# A binder for the DUF7673 domain: mutations to think through

One glutamate stands out at this site. It sits on a helix of the target with a leucine right after it in the chain, so a binder meets negative charge and a greasy patch side by side. The target is a DUF7673 domain-containing protein from Rhodanobacter, and the binder is a small protein of 78 residues.

Target sequence: MAIPDLSVIISAPAEHDPTQPTPEELAAMHHLAEVALGNSGQASRCANFLLAWADADSFGAYDPTDIWACDPTVIRDTVTVFGLIARVSECPELLDPTIRDELAAIATKWRR

Starting binder sequence: MSYEELFEEALEVIKAVKEEGGSHESLKKLQKVARLLIRGEPPEEVKEAAREALEVAERYPGPAAEAAKRWLRKVLEL

Folding the sequences together gives this model.
């Protein structure tokens, strides 16, 4: 009797390059950008977070208590992206070319 | 050198600075120069950011800081 080798059937989690975002982290980044471009009451708080990550010297620092005024999904995504920031030490435009247009639009919308 | 060539070199310099435990100031300043290059900003703005990054790099010893300074001097020739 041959029992299937479970290590073959149940793959180990795919090795992830620690210098790159995971799919979950990318989804979180883009969801926050989508919220920042929207009209909800939390849009400015998502913008504050993303723009501070992009260039706090130009756009100002992030106040972490902004998260108190955000929906649970935005809170989860903010925490997810903060973990990414701590891990990679890179600004979003260098890390993910696909967010560059969204960030430019956010900067224009929320320019101080 | 072209903005694209300078940007590609920026990524190697930033990687070296990270691997040597480079300062938060150094990483922020170098990444700003790289951002302005990828955005295609006017040379005067890129060079101003490069001068600021060079001032920071000159504060630190080590091969990554030396590589950063060499790269920044190339940017200043734009």
């Amino acid at each position: 009797m041959a029992i299937p080798d479970l290590s073959v059937i149940i793959s180990a989690p795919a090795e992830h390059d620690p210098t790159q975002p995971t799919p979950e982290e990318l989804a979180a980044m883009h969801h926050l950008a989508e919220v920042a471009l929207g009209n909800s009451g939390q849009a400015s708080r998502c913008a504050n977070f993303l723009l501070a990550w992009a260039d706090a010297d130009s756009f100002g620092a992030y106040d972490p208590t902004d998260i108190w005024a955000c929906d649970p999904t935005v809170i989860r995504d903010t925490v997810t992206v903060f973990g990414l920031i701590a891990r990679v030490s890179e600004c979003p435009e260098l890390l993910d070319p696909t967010i560059r247009d969204e960030l430019a639009a956010i900067a224009t919308k929320w320019r101080r | 050198m072209s903005y694209e060539e300078l940007f590609e070199e920026a990524l190697e310099v930033i990687k070296a600075v990270k691997e040597e435990g480079g300062s938060h100031e150094s990483l922020k300043k170098l990444q700003k120069v790289a951002r302005l290059l990828i955005r295609g900003e006017p040379p005067e703005e890129v060079k101003e950011a490069a001068r600021e990054a060079l001032e920071v790099a000159e504060r630190y010893p080590g091969p990554a800081a030396e590589a950063a300074k060499r790269w920044l001097r190339k940017v200043l020739e734009l």

The glutamate is Glu93 and its neighbor is Leu94. Around them the target offers more acidic residues (Asp55, Asp57, Glu90), exposed backbone at Val88, Ser89 and Cys91, and a helix carrying Arg100.

The starting binder uses its first two helices here. On helix 1, Phe7 packs against the target's Leu94, and Lys18 pairs with its Glu90. On helix 2, Lys28 pairs with Asp57, Arg35 with Asp55, and Arg39 with Glu93. Between them, Gln31 hydrogen-bonds to the backbone of Ser89 and Cys91, Ala34 touches Leu94, and Ile38 rests on Arg100.

All structures and outcomes here are computed by prediction models, not measured, and real binding may differ.

Each trial changes the best design so far, called the reference. The first reference is the starting binder.

## Trial 1: Leu11→Ala

Suppose Leu11→Ala, on helix 1, were introduced into the binder. What would happen to its binding?

Result: It would probably weaken. The reference is unchanged. Leu11 has no steady contact with the target beforehand, and the mutant's complex is not predicted confidently enough to read contacts from. The contacts therefore do not explain the loss.

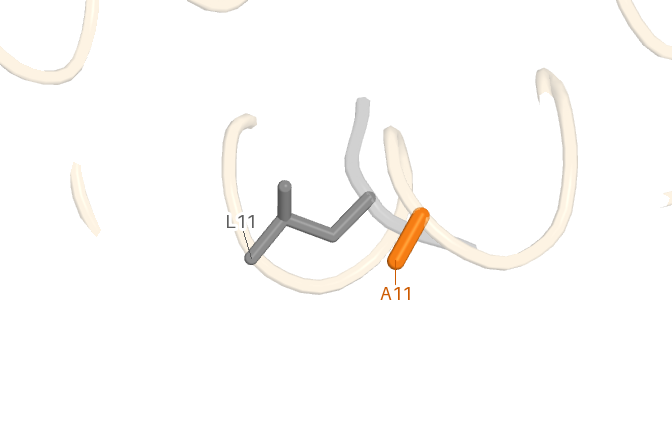
Close-up of Leu11→Ala, with the old side chain gray, the new one orange and the target's residues blue, though none is close enough to be drawn. The close-ups each come from a single predicted structure, whose polar contacts are dashed; the discussion ignores those that don't recur across predictions.

## Trial 2: His24→Phe/Arg59→Glu

Is the His24→Phe/Arg59→Glu variant, changed on helices 2 and 3, predicted to bind the target more strongly?

Result: No, it appears to bind far more weakly, and the reference stays. Neither original residue steadily touches the target, and the model gives no reliable placement for the mutant. One possible factor is charge: Arg59→Glu swaps positive for negative in a binder facing an acidic site. The pair alone cannot show which mutation matters more.

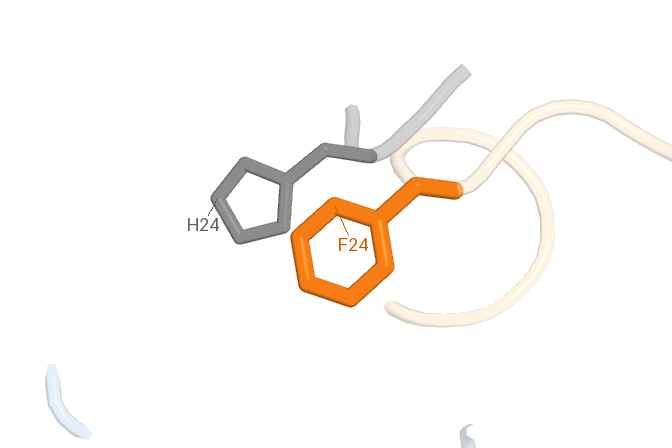
Close-up of His24→Phe/Arg59→Glu, with no target residue close enough to be drawn.

## Trial 3: Arg59→Glu

With His24 left in place, how does Arg59→Glu look for binding?

Result: Poor; binding is predicted to deteriorate, so the mutation is not kept. Residue 59 lies on helix 3, away from steady contact, and again the predicted complex is too uncertain to interpret. The charge reversal remains a plausible cause. The double mutant fared worse still, which suggests that Phe24 adds harm of its own.

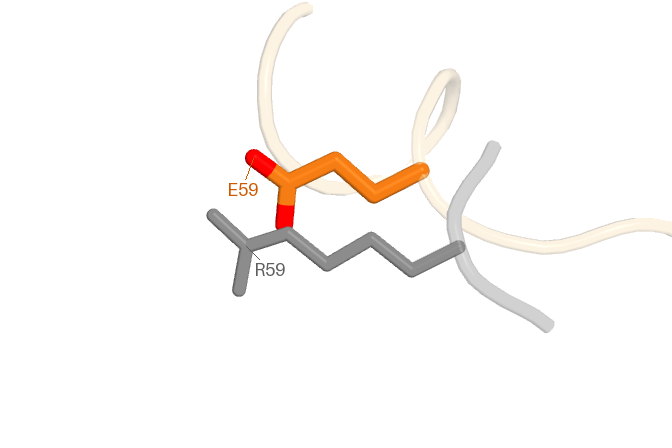
Close-up of Arg59→Glu, with no target residue close enough to be drawn.

## Trial 4: Gln31→Met

Classify the effect of Gln31→Met, on helix 2, on binding to the target as increased, decreased, or unchanged.

Result: Decreased, and by a large margin in the prediction. The reference does not change. In it, the Gln31 side chain hydrogen-bonds to the target's backbone at Ser89 and Cys91 and packs on Glu90 and Leu94. The mutant has no trustworthy pose, but methionine cannot replace those hydrogen bonds, which probably contributes.

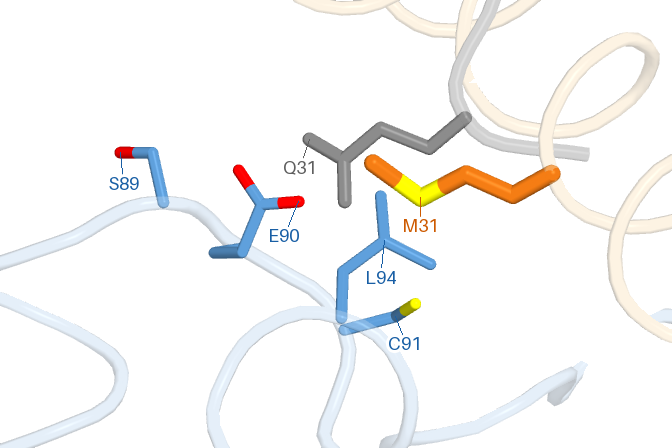
Close-up of Gln31→Met, with the target's Ser89, Glu90, Cys91 and Leu94 drawn.

## Trial 5: Arg35→Lys/Glu41→Asp

Suppose Arg35→Lys/Glu41→Asp were introduced into the binder, the first on helix 2 and the second in a loop. What would happen to its binding?

Result: Probably little change at all, and the reference is retained. Lys35 still hydrogen-bonds to the backbone of the target's Ala54, but its salt bridge moves from Asp55 to Glu93. The binder's Lys32 now pairs with Asp55 instead. Residue 41 touches nothing steadily before or after. Keeping a positive charge at position 35 may be why so little is lost.

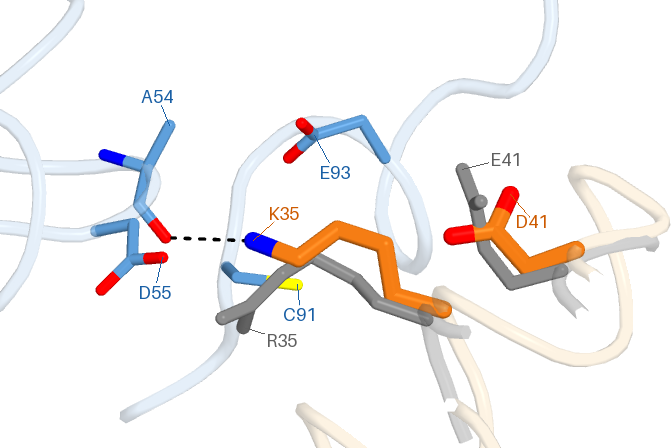
Close-up of Arg35→Lys/Glu41→Asp, with the target's Ala54, Asp55, Cys91 and Glu93 drawn.

## Trial 6: Gln31→Asn/Arg39→Tyr

Is the Gln31→Asn/Arg39→Tyr variant, with both changes on helix 2, predicted to bind the target more strongly?

Result: Yes, it appears to bind more strongly, and both mutations are carried forward. Asn31 keeps the hydrogen bonds to the backbone of Ser89 and Cys91, though it packs on Cys91 rather than Leu94. Tyr39 gives up Arg39's salt bridge with the target's Glu93 but hydrogen-bonds to that residue and to the backbone of Arg100, and it packs on Glu93, Arg100 and Ala104. Elsewhere, the binder's Lys18 trades its salt bridge with Glu90 for a hydrogen bond to Ser89. Tyrosine's large, partly polar ring may suit this mixed surface, but the trial does not separate the two mutations.

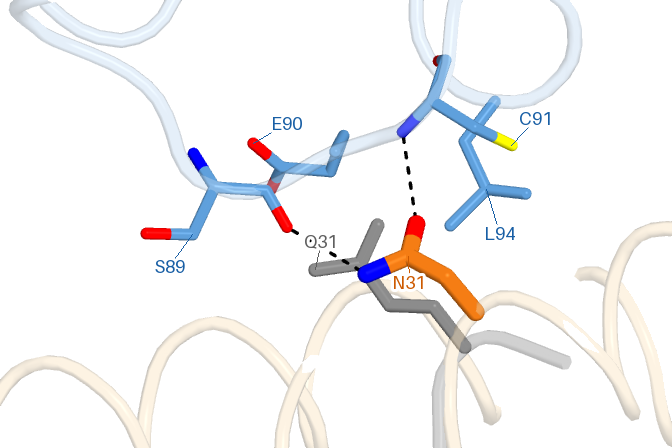
Close-up of Gln31→Asn, with the target's Ser89, Glu90, Cys91 and Leu94 drawn.

## Trial 7: Ile38→Trp

How does Ile38→Trp, on helix 2, look for binding?

Result: Poor; binding is predicted to deteriorate, and the reference stands. Yet Trp38 still packs on the target's Glu93, Pro97 and Arg100, keeps its own backbone's hydrogen bond to Arg100, and adds one from its side chain to the backbone of Pro97. Lys18 shifts its hydrogen bond from Ser89 to the backbone of Arg87. The contacts do not account for the loss; tryptophan's bulk may simply be hard to accommodate.

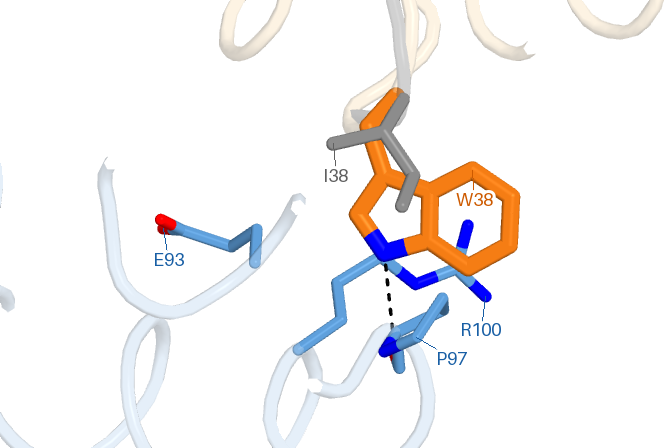
Close-up of Ile38→Trp, with the target's Glu93, Pro97 and Arg100 drawn.

## Trial 8: Lys32→Pro

Classify the effect of Lys32→Pro, on helix 2, on binding to the target as increased, decreased, or unchanged.

Result: Decreased, according to the prediction, so lysine stays. Lys32 forms a salt bridge with the target's Asp55 and a hydrogen bond to Ser58; Pro32 only packs on Asp55. Arg35 also loses its salt bridge with Asp55, while Lys29 takes over from Lys28 in pairing with Asp57. Losing a positive charge beside an acidic residue is a likely part of the cost.

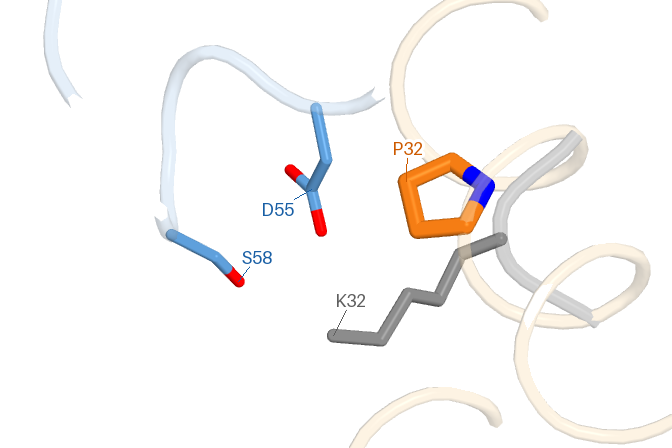
Close-up of Lys32→Pro, with the target's Asp55 and Ser58 drawn.

## Trial 9: Ile38→Ala/Tyr39→Arg

Suppose Ile38→Ala/Tyr39→Arg, two neighboring changes on helix 2, were introduced into the binder. What would happen to its binding?

Result: It would probably weaken, and neither mutation is adopted. Ala38 keeps only its packing on the target's Arg100, losing Glu93 and Pro97. Arg39 regains a salt bridge with Glu93 but gives up tyrosine's contacts with Arg100 and Ala104. Both changes reduce nonpolar contact, which may explain the result, but their shares cannot be told apart.

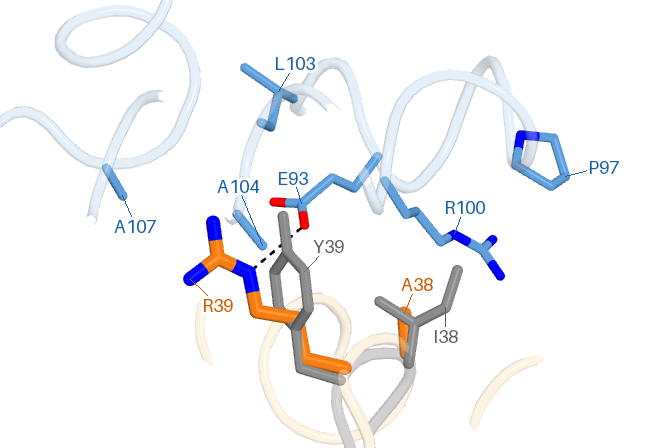
Close-up of Ile38→Ala/Tyr39→Arg, with the target's Glu93, Pro97, Arg100, Leu103, Ala104 and Ala107 drawn.

## Trial 10: Asn31→Phe/Arg35→Lys

Is the Asn31→Phe/Arg35→Lys variant, changed twice on helix 2, predicted to bind the target more strongly?

Result: No, it appears to bind more weakly, and the reference holds. Phe31 packs on the target's Glu90, Cys91 and Leu94 but loses the hydrogen bonds to the backbone of Ser89 and Cys91. Lys35 keeps a salt bridge with Glu93 and loses the one with Asp55. Phenylalanine's nonpolar side chain cannot make asparagine's hydrogen bonds, a plausible part of the loss, though the pair does not isolate it.

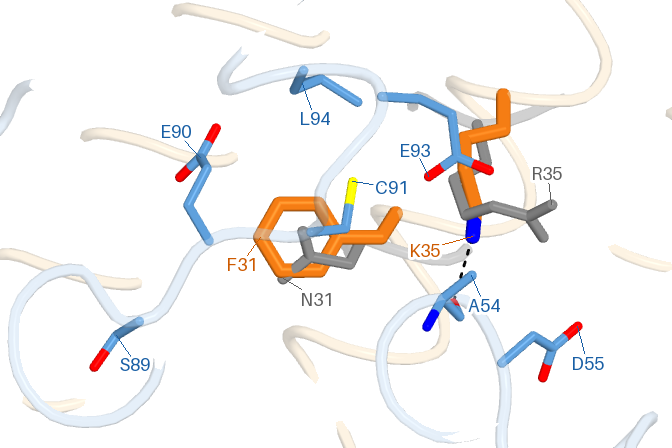
Close-up of Asn31→Phe/Arg35→Lys, with the target's Ala54, Asp55, Ser89, Glu90, Cys91, Glu93 and Leu94 drawn.

## Trial 11: Ala34→Phe

How does Ala34→Phe, on helix 2, look for binding?

Result: Poor; binding is predicted to deteriorate, and alanine is kept. Both the old and new side chains pack on the target's Leu94. With Phe34 in place, however, the binder's Phe7 loses its contact with Leu94, and Lys32 loses both Asp55 and Ser58. The larger ring may be crowding its neighbors.

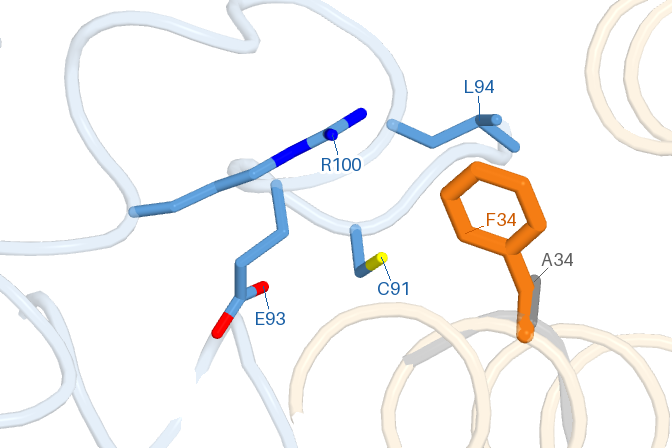
Close-up of Ala34→Phe, with the target's Cys91, Glu93, Leu94 and Arg100 drawn.

## Trial 12: Arg35→Leu

Classify the effect of Arg35→Leu, on helix 2, on binding to the target as increased, decreased, or unchanged.

Result: Decreased, with a large predicted loss; the reference is unaltered. Arg35 bridges the target's Asp55 and Glu93 and packs on Ala54, Cys91 and Glu93. Leu35 keeps only the packing on Glu93. Removing the positive charge between two acidic residues probably explains much of this.

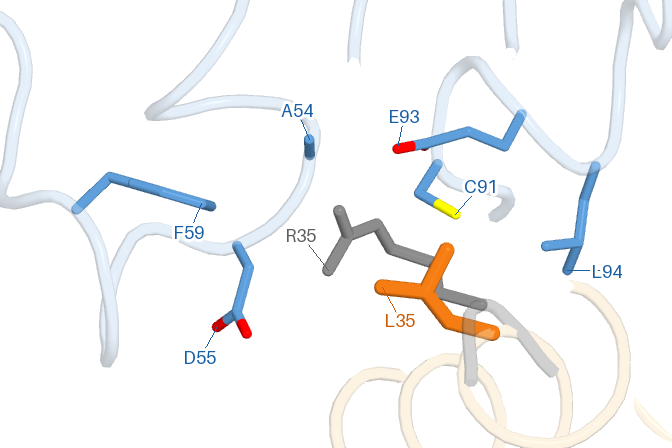
Close-up of Arg35→Leu, with the target's Ala54, Asp55, Phe59, Cys91, Glu93 and Leu94 drawn.

## Trial 13: Glu19→Ala

Suppose Glu19→Ala, on helix 1, were introduced into the binder. What would happen to its binding?

Result: It would likely improve, and Ala19 joins the reference. Neither Glu19 nor Ala19 steadily touches the target. Nearby on helix 1, Leu11 now packs on the target's Glu90, and Lys15 hydrogen-bonds to Thr19. Removing a negative charge from a binder that faces an acidic site may help, though no direct contact proves it.

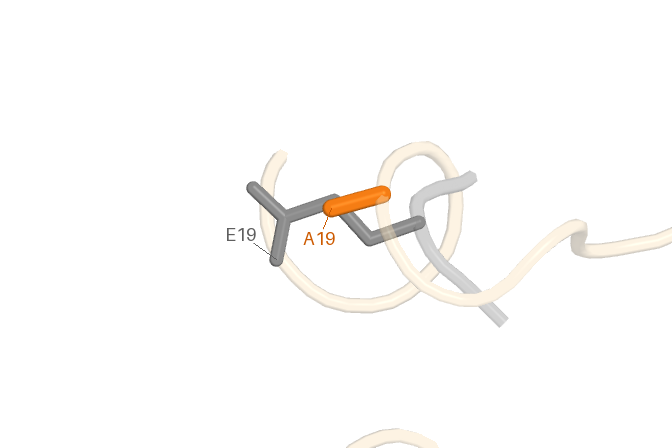
Close-up of Glu19→Ala, with no target residue close enough to be drawn.

## Trial 14: Arg35→Leu/Tyr39→His

Is the Arg35→Leu/Tyr39→His variant, changed twice on helix 2, predicted to bind the target more strongly?

Result: No, it appears to bind far more weakly, and the reference remains. Leu35 again loses both salt bridges. His39 keeps the hydrogen bond to the target's Glu93 but drops Arg100 and Ala104. The missing charge at position 35 is the likelier main cause, since Arg35→Leu alone was also costly; what His39 adds is unclear.

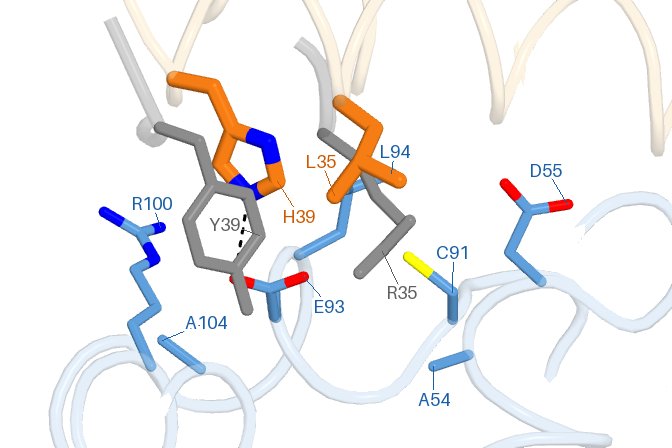
Close-up of Arg35→Leu/Tyr39→His, with the target's Ala54, Asp55, Cys91, Glu93, Leu94, Arg100 and Ala104 drawn.

## Trial 15: Leu27→Met

How does Leu27→Met, on helix 2, look for binding?

Result: Unremarkable, with binding predicted to be about the same; leucine is kept. Either side chain packs on the target's Ser89. The two are both nonpolar and similar in size, which fits the small effect.

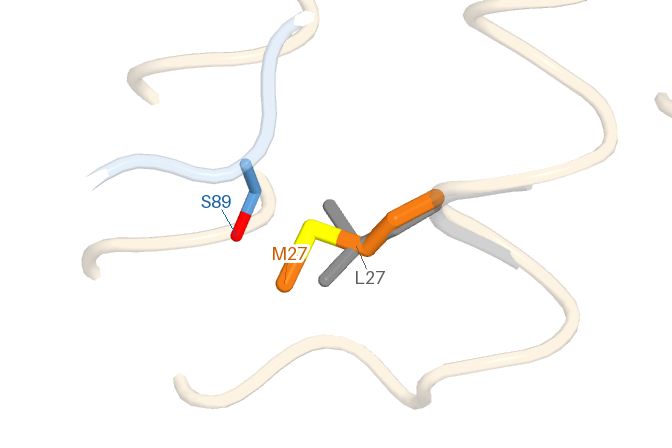
Close-up of Leu27→Met, with the target's Ser89 drawn.

## Trial 16: Leu11→Ala

Leu11→Ala returns, now in a reference carrying Ala19, Asn31 and Tyr39. Classify its effect on binding to the target as increased, decreased, or unchanged.

Result: Increased, in the prediction, and Ala11 is carried forward. Leu11 packs on the target's Glu90, whereas Ala11 only grazes Glu90 and Leu94. Lys15 gives up its hydrogen bond to Thr19 and gains packing and a salt bridge with Glu90. The smaller side chain may leave Lys15 more room, but the same mutation looked harmful in the starting binder, so its value depends on the surrounding sequence.

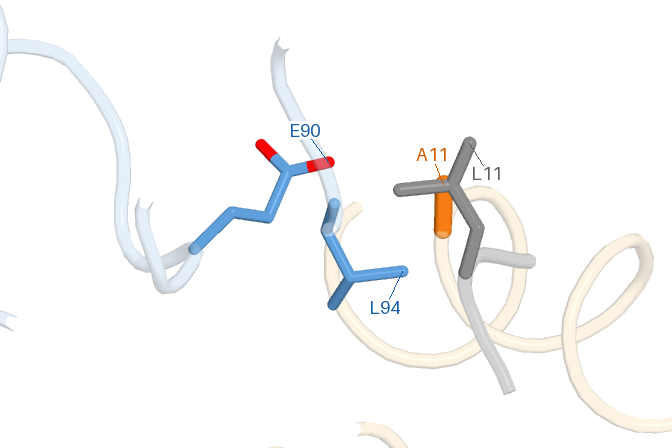
Close-up of Leu11→Ala in the later reference, with the target's Glu90 and Leu94 drawn.

## Trial 17: Arg35→Phe

Suppose Arg35→Phe, on helix 2, were introduced into the binder. What would happen to its binding?

Result: It would probably weaken a great deal, and arginine stays. Phe35 packs on the target's Ala54, Asp55, Phe59 and Glu93, so it is hardly short of contacts, but both salt bridges are gone. Ile38 also loses Pro97 and its backbone's hydrogen bond to Arg100. An aromatic ring evidently does not make up for the lost charge in the model.

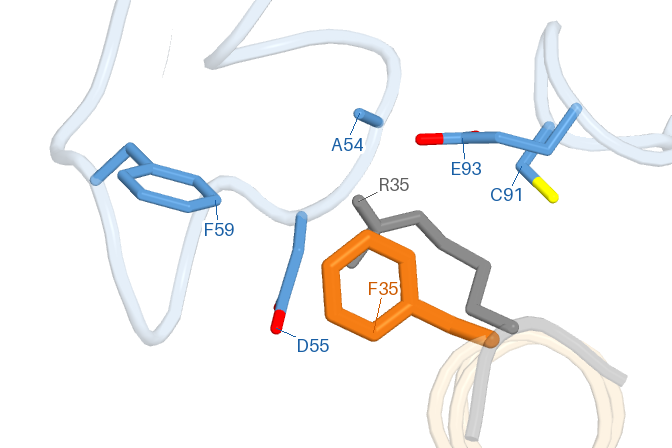
Close-up of Arg35→Phe, with the target's Ala54, Asp55, Phe59, Cys91 and Glu93 drawn.

## The final design

The best design overall is the reference left by the second Leu11→Ala trial. It differs from the starting binder by Leu11→Ala, Glu19→Ala, Gln31→Asn and Arg39→Tyr, and it is predicted to bind far more strongly, through a confidently modelled interface.

Final binder sequence: MSYEELFEEAAEVIKAVKAEGGSHESLKKLNKVARLLIYGEPPEEVKEAAREALEVAERYPGPAAEAAKRWLRKVLEL

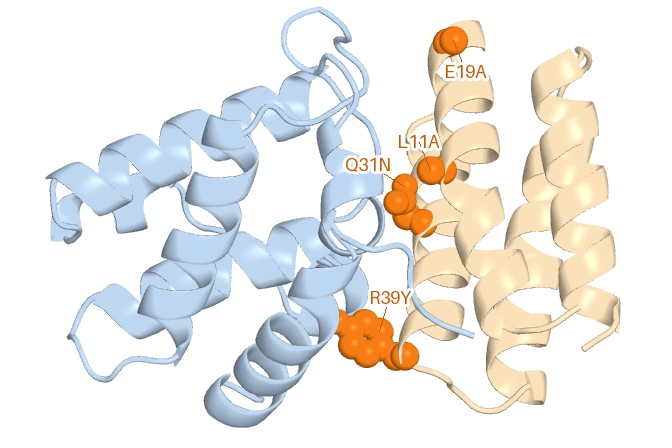
The whole final complex, with the target pale blue, the binder pale orange, and the side chains that differ from the start shown as orange spheres.

## What this target wants from a binder

The predictions favor a positively charged helix 2 with a few well-placed polar and nonpolar side chains. Position 35 gives the clearest lesson: arginine reaches both Asp55 and Glu93 of the target, and leucine or phenylalanine there is very costly. Lysine looked neutral in one pair and part of a weaker design in another, so it is a doubtful substitute. Position 32 also favors lysine, near Asp55 and Ser58, over proline.

Position 31 needs a side chain that can hydrogen-bond to the target's backbone at Ser89 and Cys91. Glutamine and asparagine both do so; methionine fared very badly, and phenylalanine was part of a losing pair.

Position 39 seems to suit tyrosine, which meets Glu93, Arg100 and Ala104. Arginine and histidine appeared only in weaker pairs, and tyrosine itself arrived with another mutation, so this preference is tentative.

The nonpolar positions favor a modest fit over bulk. Alanine at 34 is preferred to phenylalanine, and isoleucine at 38 to tryptophan; alanine at 38 was tried only in a losing pair. Leucine and methionine look interchangeable at 27.

Away from direct contact, avoid adding negative charge: Arg59→Glu hurt, while Glu19→Ala helped. Alanine at 11 is favored only in the later background, a reminder to retest a mutation once its surroundings change.